# Antibody swaps against Burkholderia SecA

The target is the preprotein translocase subunit SecA from Burkholderia.

Target sequence: MMLTPHELSTLLCVARSPEGVDVANPEFASLVEMGLAMTVDRGQPSVPGSLLTSRGRALLERIACARASGARRH

Starting antibody Fv, with heavy and light chains each numbered sequentially: VH: EVQLVQSGAEVKKPGESLKISCKGSGYSSSSPEIGWVRQMPGKGLEWMGIINISTSAKRYSPSFQGQVTISADKSITTAYLQWSSLKASDTAMYYCARVMTESYSSAYDLWGQGTLVTVSS VL: DIVMTQTPLSSPVTLGQPASISCRSSQSLVDFIGLLGLSWLQQRPGQPPRLLIYEGSKRASGVPDRFSGSGAGTDFTLKISRVEAEDVGVYYCMQNVRQPLTFGGGTKVEIK

Predicted structure:
């Protein structure tokens, strides 16, 4: 299973700017089904990453590591 | 030592409300994610949902959406499972379990002792 | 929902002999990073579930090396190389790739 570019960009937005995430967005719903994000009823996220699951956070860390390694090869 | 300690067994009548708890102890400062699992008498395991205790972010299994409420109190590292009106079919063992913190798998590596809920007239 | 199918339903085993439990999923359990979202749980009589194996083949802390997990994609196996009396119980496979999380129906291991 792979993330689409839109799902990945949505996951990054969830991590960095959760207040800007549209919870009705189909990409966000897909991330929730995959267990990468969750919702909070009422009230707004106060800090980056508050909507990420442990799995979502771990995935982003792995992606960041892979991009750094790829950049060095080029 | 890390443990999940659940509230004690309950005997209830149909129509009554109930809130059971799952308290974590011995945790480091990380925010645990706690799942709830039902086991009906003589049956297998059913995932009910999950909550992040720090943020109260949650997800219900579609089979349990609208049937129960999952909540948390981060000040005492406790998750809750709650019914507004119990049915006899809610008779089951209820487990809480923690998502493994050092793996992408999101396996449940720590389980509470279970809370037996008996609902009969 | 990902359907998890376990066989056999019951596995009576002579003490000291091997046991093998199969689990099949209706969809691949390979996640985005190439790891298996498949766990095995043991439930001894009167006890809560206990994690034995995660990511298809990794033993959890404190689990004896007579337990091993293998498989790929949709077809998974838990093996007990030599069954001991304390291995009696029900074993479940569980997937954590896509919500809702789902379990196999369980396999009862007992001494004959």

All structures and outcomes described here are computed predictions, and none comes from an experiment.

## Trial 1: heavy Y104->Q

Problem: What happens when glutamine replaces the tyrosine at heavy 104, in CDR-H3?

Solution: Heavy Y104->Q ranks lower than the starting design. The tyrosine lies against target A58, L59 and R62, along a helix, while the glutamine variant cannot be placed reliably. A flexible amide may cover this surface less well than a broad ring. The start remains the running best.

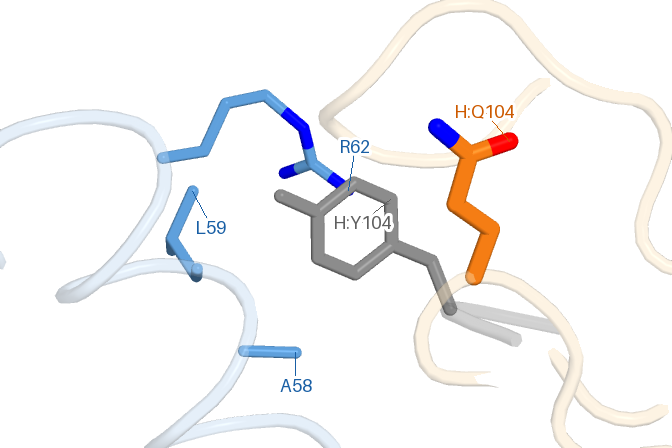
Heavy Y104->Q, with the old side chain in gray, the new one in orange and target A58, L59 and R62 in blue. Here and below, any dashes link polar atoms that lie close in one sampled model; the description keeps to bonds found in a majority of the models.

## Trial 2: light F32->V

Problem: How does the design fare with valine in place of phenylalanine at light 32, in CDR-L1?

Solution: The calculation favors light F32->V, which becomes the running best. Phenylalanine contacts target M2, L3 and L59, and valine keeps M2 and L3. Those contacts do not explain the gain, though a compact hydrophobic group may fit more easily beside the target's N-terminal loop.

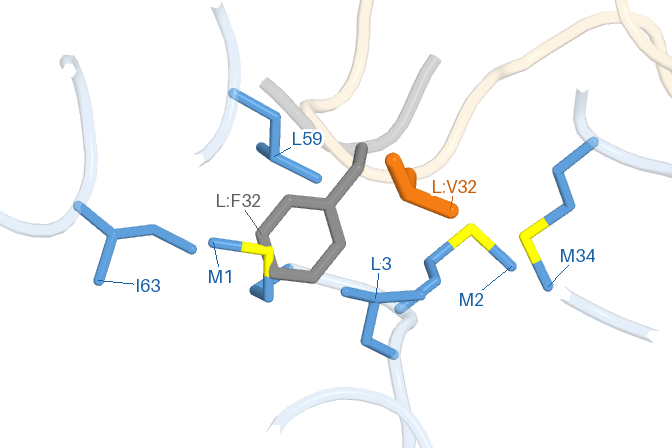
Light F32->V among target M1, M2, L3, M34, L59 and I63.

## Trial 3: heavy E33->D / light L35->I

Problem: What follows from shortening an acid in CDR-H1 while exchanging a CDR-L1 leucine for its isomer?

Solution: Heavy E33->D / light L35->I is predicted to diminish binding, and the pair is dropped. Heavy E33 rests on target T53 and hydrogen-bonds to S54, including its backbone. Aspartate, a carbon shorter, only grazes S54. Light 35 hardly reaches target R62 in either form. Lost reach at heavy 33 is the likelier cause, but the swaps are not tested apart.

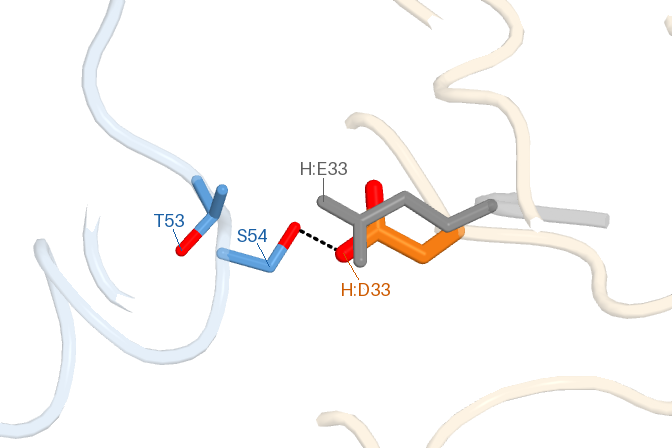
Heavy E33->D beside target T53 and S54.

## Trial 4: heavy A57->E

Problem: What does glutamate do in place of the alanine at heavy 57, in CDR-H2?

Solution: Heavy A57->E is strongly disfavored by the calculation, so alanine stays. Its methyl group sits against target M38 and V40, on a strand. The glutamate variant has no dependable modelled position. Plausibly, a longer, charged side chain crowds this nonpolar patch and sheds water without finding a partner.

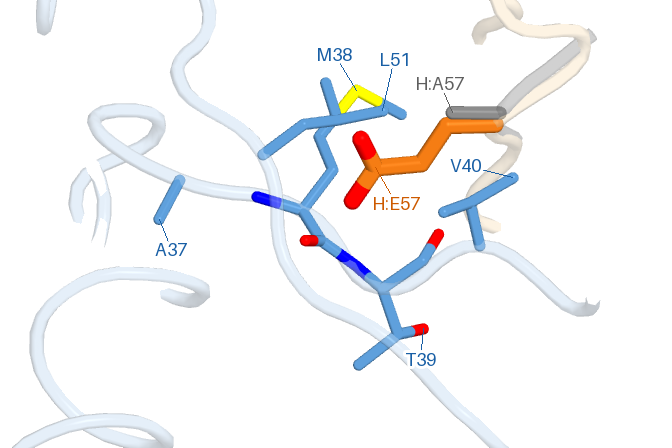
Heavy A57->E, laid onto the earlier design's pose, near target M38, T39, V40 and L51.

## Trial 5: light I33->Y

Problem: How does tyrosine compare with isoleucine at light 33, in CDR-L1?

Solution: Light I33->Y ranks about level with the running best and is not kept. Isoleucine leans on target R62. Tyrosine spreads over target R55, A58, L59 and R62 and hydrogen-bonds to the backbone of R55 and L59. Heavy Y104 also gains a backbone hydrogen bond to target R55 and contact with R62.

However, heavy E33 loses its hydrogen bonds to target S54, and light N96 loses its backbone bond to target R55. The gains and losses appear to cancel, which is a reason to look beyond the swapped residue.

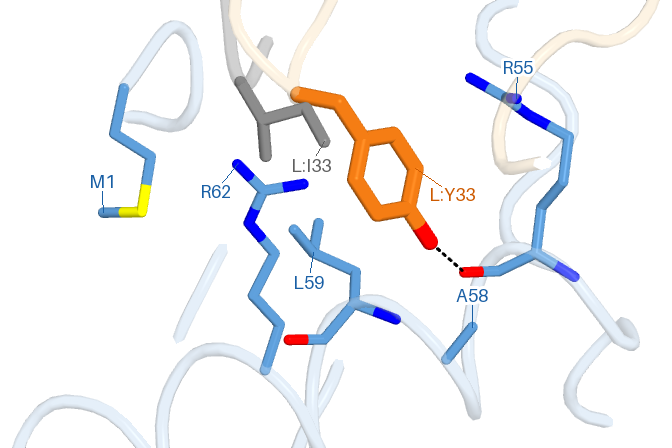
Light I33->Y alongside target R55, A58, L59 and R62.

## Trial 6: light V32->W

Problem: What is the effect of tryptophan at light 32?

Solution: With light V32->W the design ranks lower, and valine is retained. Valine nestles against target M2 and L3, whereas the tryptophan variant's placement is uncertain. Since phenylalanine also trails valine, this site seems to prefer a small hydrophobic group to an aromatic ring.

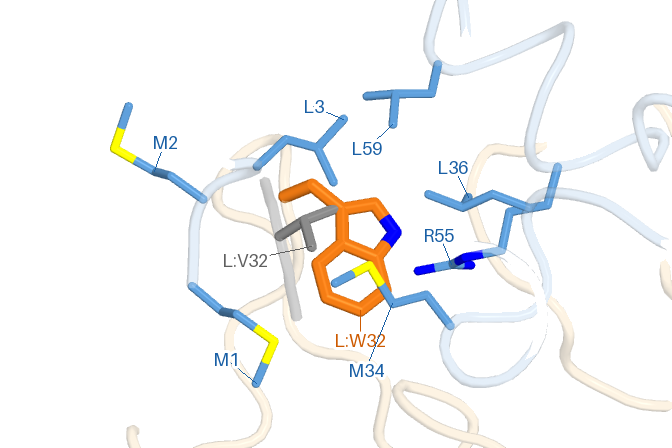
Light V32->W surrounded by target M1, M2, L3, M34, L36 and L59.

## Trial 7: heavy E33->Y

Problem: How does the design respond when the glutamate at heavy 33 becomes tyrosine?

Solution: Heavy E33->Y is predicted to diminish binding sharply, leaving the running best unchanged. Glutamate contacts target T53 and hydrogen-bonds to S54 at the start of a helix, where exposed backbone NH groups often welcome a carboxylate. No trustworthy arrangement emerges for tyrosine. Its bulky, neutral ring probably cannot reproduce that bonding.

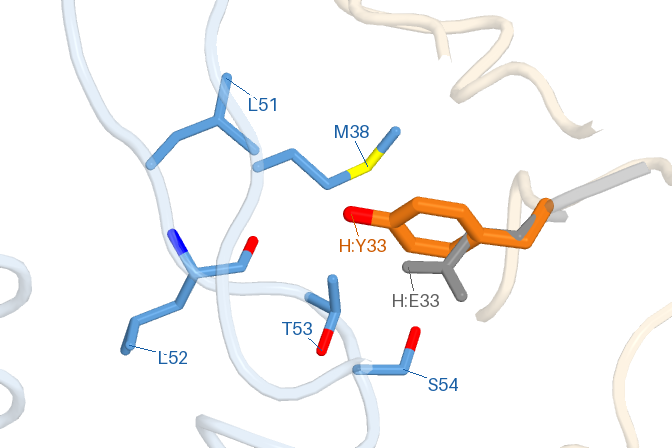
Heavy E33->Y, laid onto the earlier design's pose, near target M38, L51, T53 and S54.

## Trial 8: heavy Y104->G

Problem: What comes of giving heavy 104 a glycine, which has no side chain?

Solution: The calculation disfavors heavy Y104->G, and tyrosine stays. In the running best, the tyrosine hydrogen-bonds to target R55 and lies against R55 and A58. Glycine only brushes them. The loss of helix coverage is a likely cause, and a looser CDR-H3 may add to it.

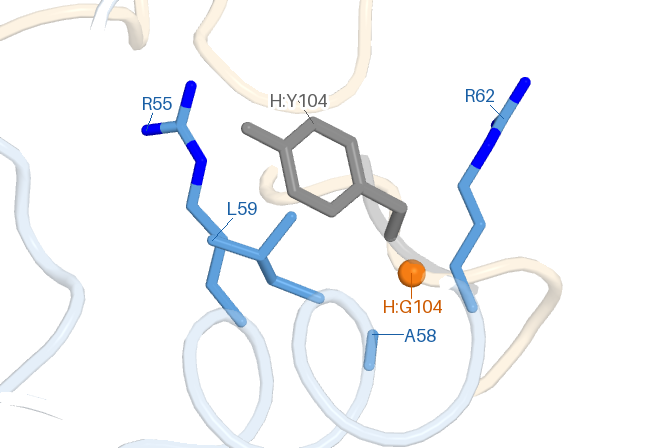
Heavy Y104->G facing target R55, A58, L59 and R62.

## Trial 9: heavy T55->Q / light L35->I

Problem: What results from a longer polar side chain at heavy 55, in CDR-H2, together with isoleucine at light 35?

Solution: Heavy T55->Q / light L35->I is predicted to boost binding, and both swaps enter the running best. Threonine contacts target L51, while glutamine reaches V40 as well. Light 35 still only skims target R62. Elsewhere, heavy N52 gains contact with target L51, and light V32 with target M1.

Wider coverage of the target's strands is a reasonable explanation, although neither swap is tried alone and so neither can take the credit.

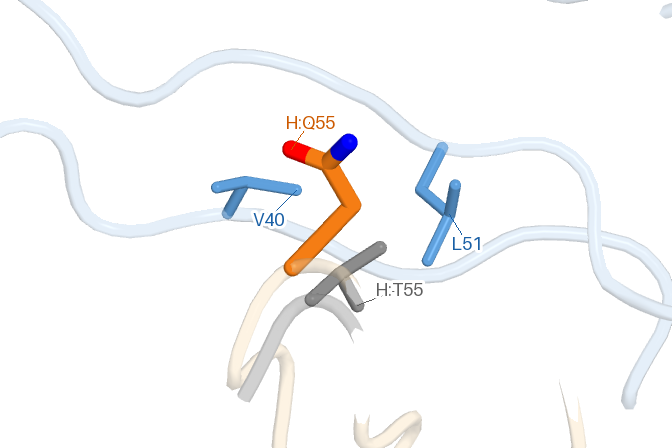
Heavy T55->Q next to target V40 and L51.

## Trial 10: heavy Y104->I / light V30->L

Problem: Where does the design land with isoleucine at heavy 104 and leucine at light 30, in CDR-L1?

Solution: Heavy Y104->I / light V30->L ranks lower, and neither swap is kept. Tyrosine here spans target R55, A58, L59 and R62 and hydrogen-bonds to R55. Isoleucine retains only A58. Light 30 has marginal contact with target M1 before and after. The shrunken footprint at heavy 104 fits the earlier results there, though the light swap may contribute.

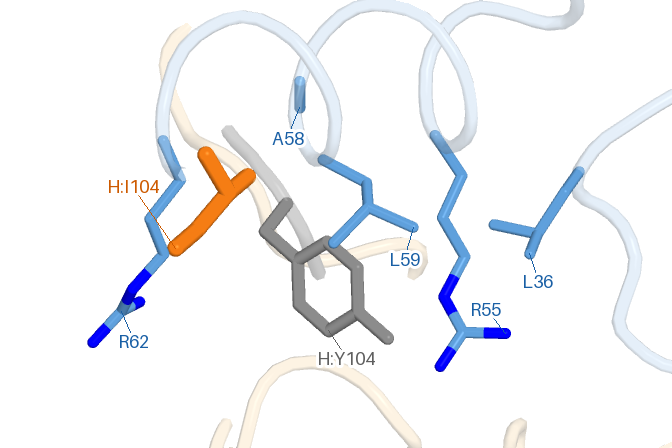
Heavy Y104->I with target L36, R55, A58, L59 and R62.

## Trial 11: light V32->F

Problem: Now that other positions have changed, how does phenylalanine do back at light 32?

Solution: Light V32->F is disfavored by the calculation, so valine remains. Valine now touches target M1, M2, L3 and L59, and its backbone hydrogen-bonds to that of M1. Phenylalanine keeps target M2 and L3 and adds M34 and L36, but gives up M1 and L59. The ring may shift the loop away from its backbone pairing, consistent with the earlier preference for a compact residue.

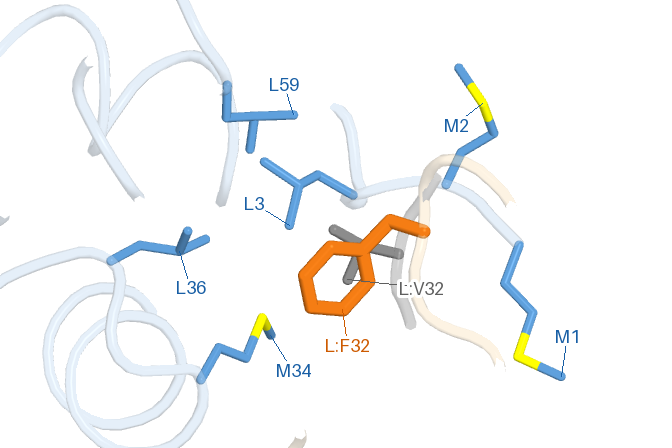
Light V32->F amid target M1, M2, L3, M34, L36 and L59.

## Trial 12: heavy A57->S / light Q99->W

Problem: What is the joint effect of serine at heavy 57 and tryptophan at light 99, in CDR-L3?

Solution: Predicted binding diminishes with heavy A57->S / light Q99->W, and the running best stands. Tryptophan preserves glutamine's backbone hydrogen bond with target E33 and adds contact with target V32, G35, M38 and T53. Serine keeps alanine's contact with target M38 but loses V40.

The neighbors rearrange too. Heavy N52 and Q55 leave target L51, heavy Q55 meets target S50, heavy E33 meets target M38, and heavy K58 forms a backbone hydrogen bond with target T39. Uncovering target V40 and L51 may outweigh these additions, but the effects of the swaps cannot be separated.

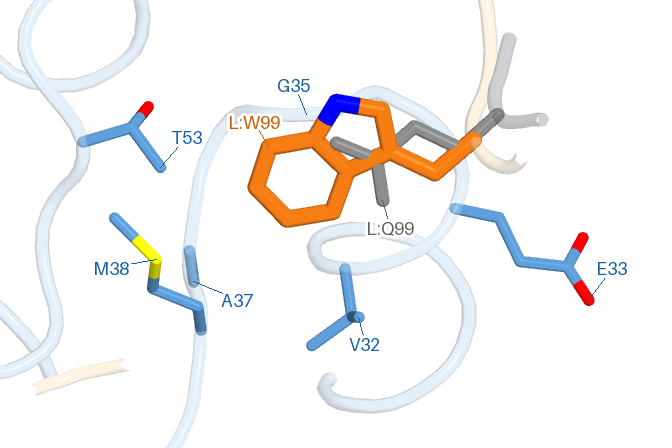
Light Q99->W near target V32, E33, G35, M38 and T53.

## Trial 13: light D31->V

Problem: What happens when valine takes over from the aspartate at light 31, in CDR-L1?

Solution: Light D31->V ranks lower and is set aside. Aspartate forms a salt bridge with target R55, while uncharged valine scarcely meets R55 or M1. Neighboring light V32 also loses its contacts with target M1, M2 and L3. The salt bridge therefore seems to position the loop as well as pair the charges.

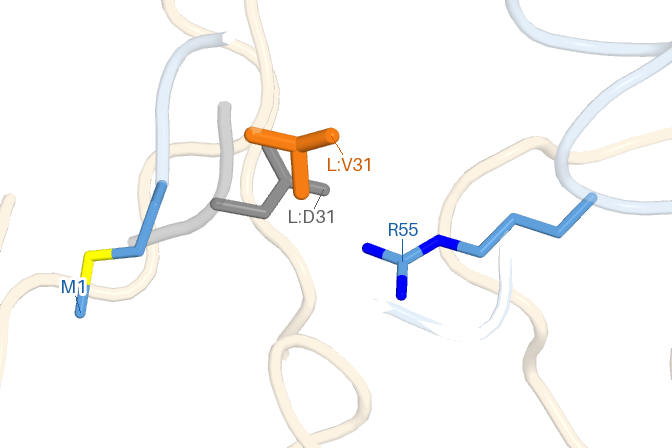
Light D31->V beside target M1 and R55.

## Trial 14: heavy I50->W

Problem: How does tryptophan compare with isoleucine at heavy 50, in CDR-H2?

Solution: Heavy I50->W ranks higher and joins the running best. Isoleucine just grazes target M38, whereas tryptophan lies across target G35, M38 and T53. The indole probably fills space that isoleucine leaves open, and target G35, having no side chain, can let a flat ring come close.

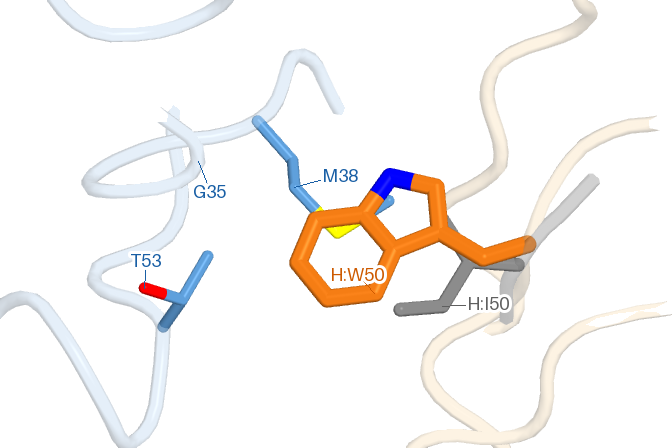
Heavy I50->W with target G35, M38 and T53.

## Trial 15: heavy Y104->D

Problem: With target arginines nearby, what does aspartate do at heavy 104?

Solution: The calculation strongly disfavors heavy Y104->D, and tyrosine is kept. Tyrosine covers target R55, A58 and L59. Aspartate holds on to A58 and makes a salt bridge with target R62, while light D31 gains contact with target R55 and light V32 with target M34. The new charge pair apparently cannot repay the lost ring and the cost of stripping water from a carboxylate.

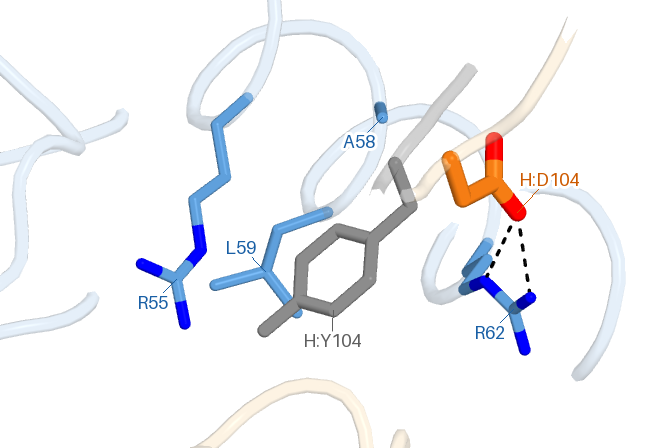
Heavy Y104->D opposite target R55, A58, L59 and R62.

## The resulting design

The overall best comes from trial 14 and carries heavy I50->W / heavy T55->Q / light F32->V / light L35->I. It ranks far higher than the start, and its interface is predicted with confidence.

Final sequence: VH: EVQLVQSGAEVKKPGESLKISCKGSGYSSSSPEIGWVRQMPGKGLEWMGWINISQSAKRYSPSFQGQVTISADKSITTAYLQWSSLKASDTAMYYCARVMTESYSSAYDLWGQGTLVTVSS VL: DIVMTQTPLSSPVTLGQPASISCRSSQSLVDVIGILGLSWLQQRPGQPPRLLIYEGSKRASGVPDRFSGSGAGTDFTLKISRVEAEDVGVYYCMQNVRQPLTFGGGTKVEIK

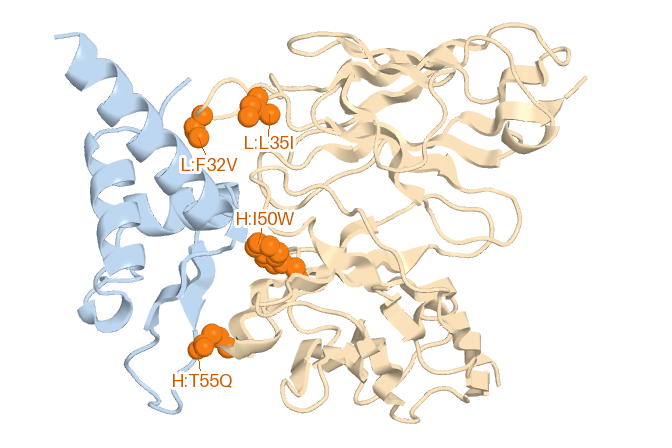
The whole final complex, with the target in pale blue, the binder in pale orange and the side chains that differ from the start as orange spheres.

## What this target wants from a binder

Along the target helix from S54 to R62, the predictions favor glutamate at heavy 33 to hydrogen-bond with S54, aspartate at light 31 to pair with R55, and tyrosine at heavy 104 to cover R55, A58 and L59. Light I33 and the backbone of light N96 also meet this helix. Target E33 takes a salt bridge from light R98, which no trial varies, and a backbone hydrogen bond from light Q99.

On the nonpolar surfaces, the favored size depends on the site: a large aromatic at heavy 50 over target G35, M38 and T53, alanine at heavy 57 against target M38 and V40, and compact valine at light 32 beside target M1, M2 and L3. Heavy N52 and Q55 cover target L51, though the glutamine is favored only as part of a pair of swaps.

The predictions argue against aromatics at light 32, glutamate at heavy 57, removing the acid at light 31 or heavy 33, and trading the ring at heavy 104 for a smaller residue. They also give no advantage to the variants that add broad new contacts while displacing those at target S54 or L51.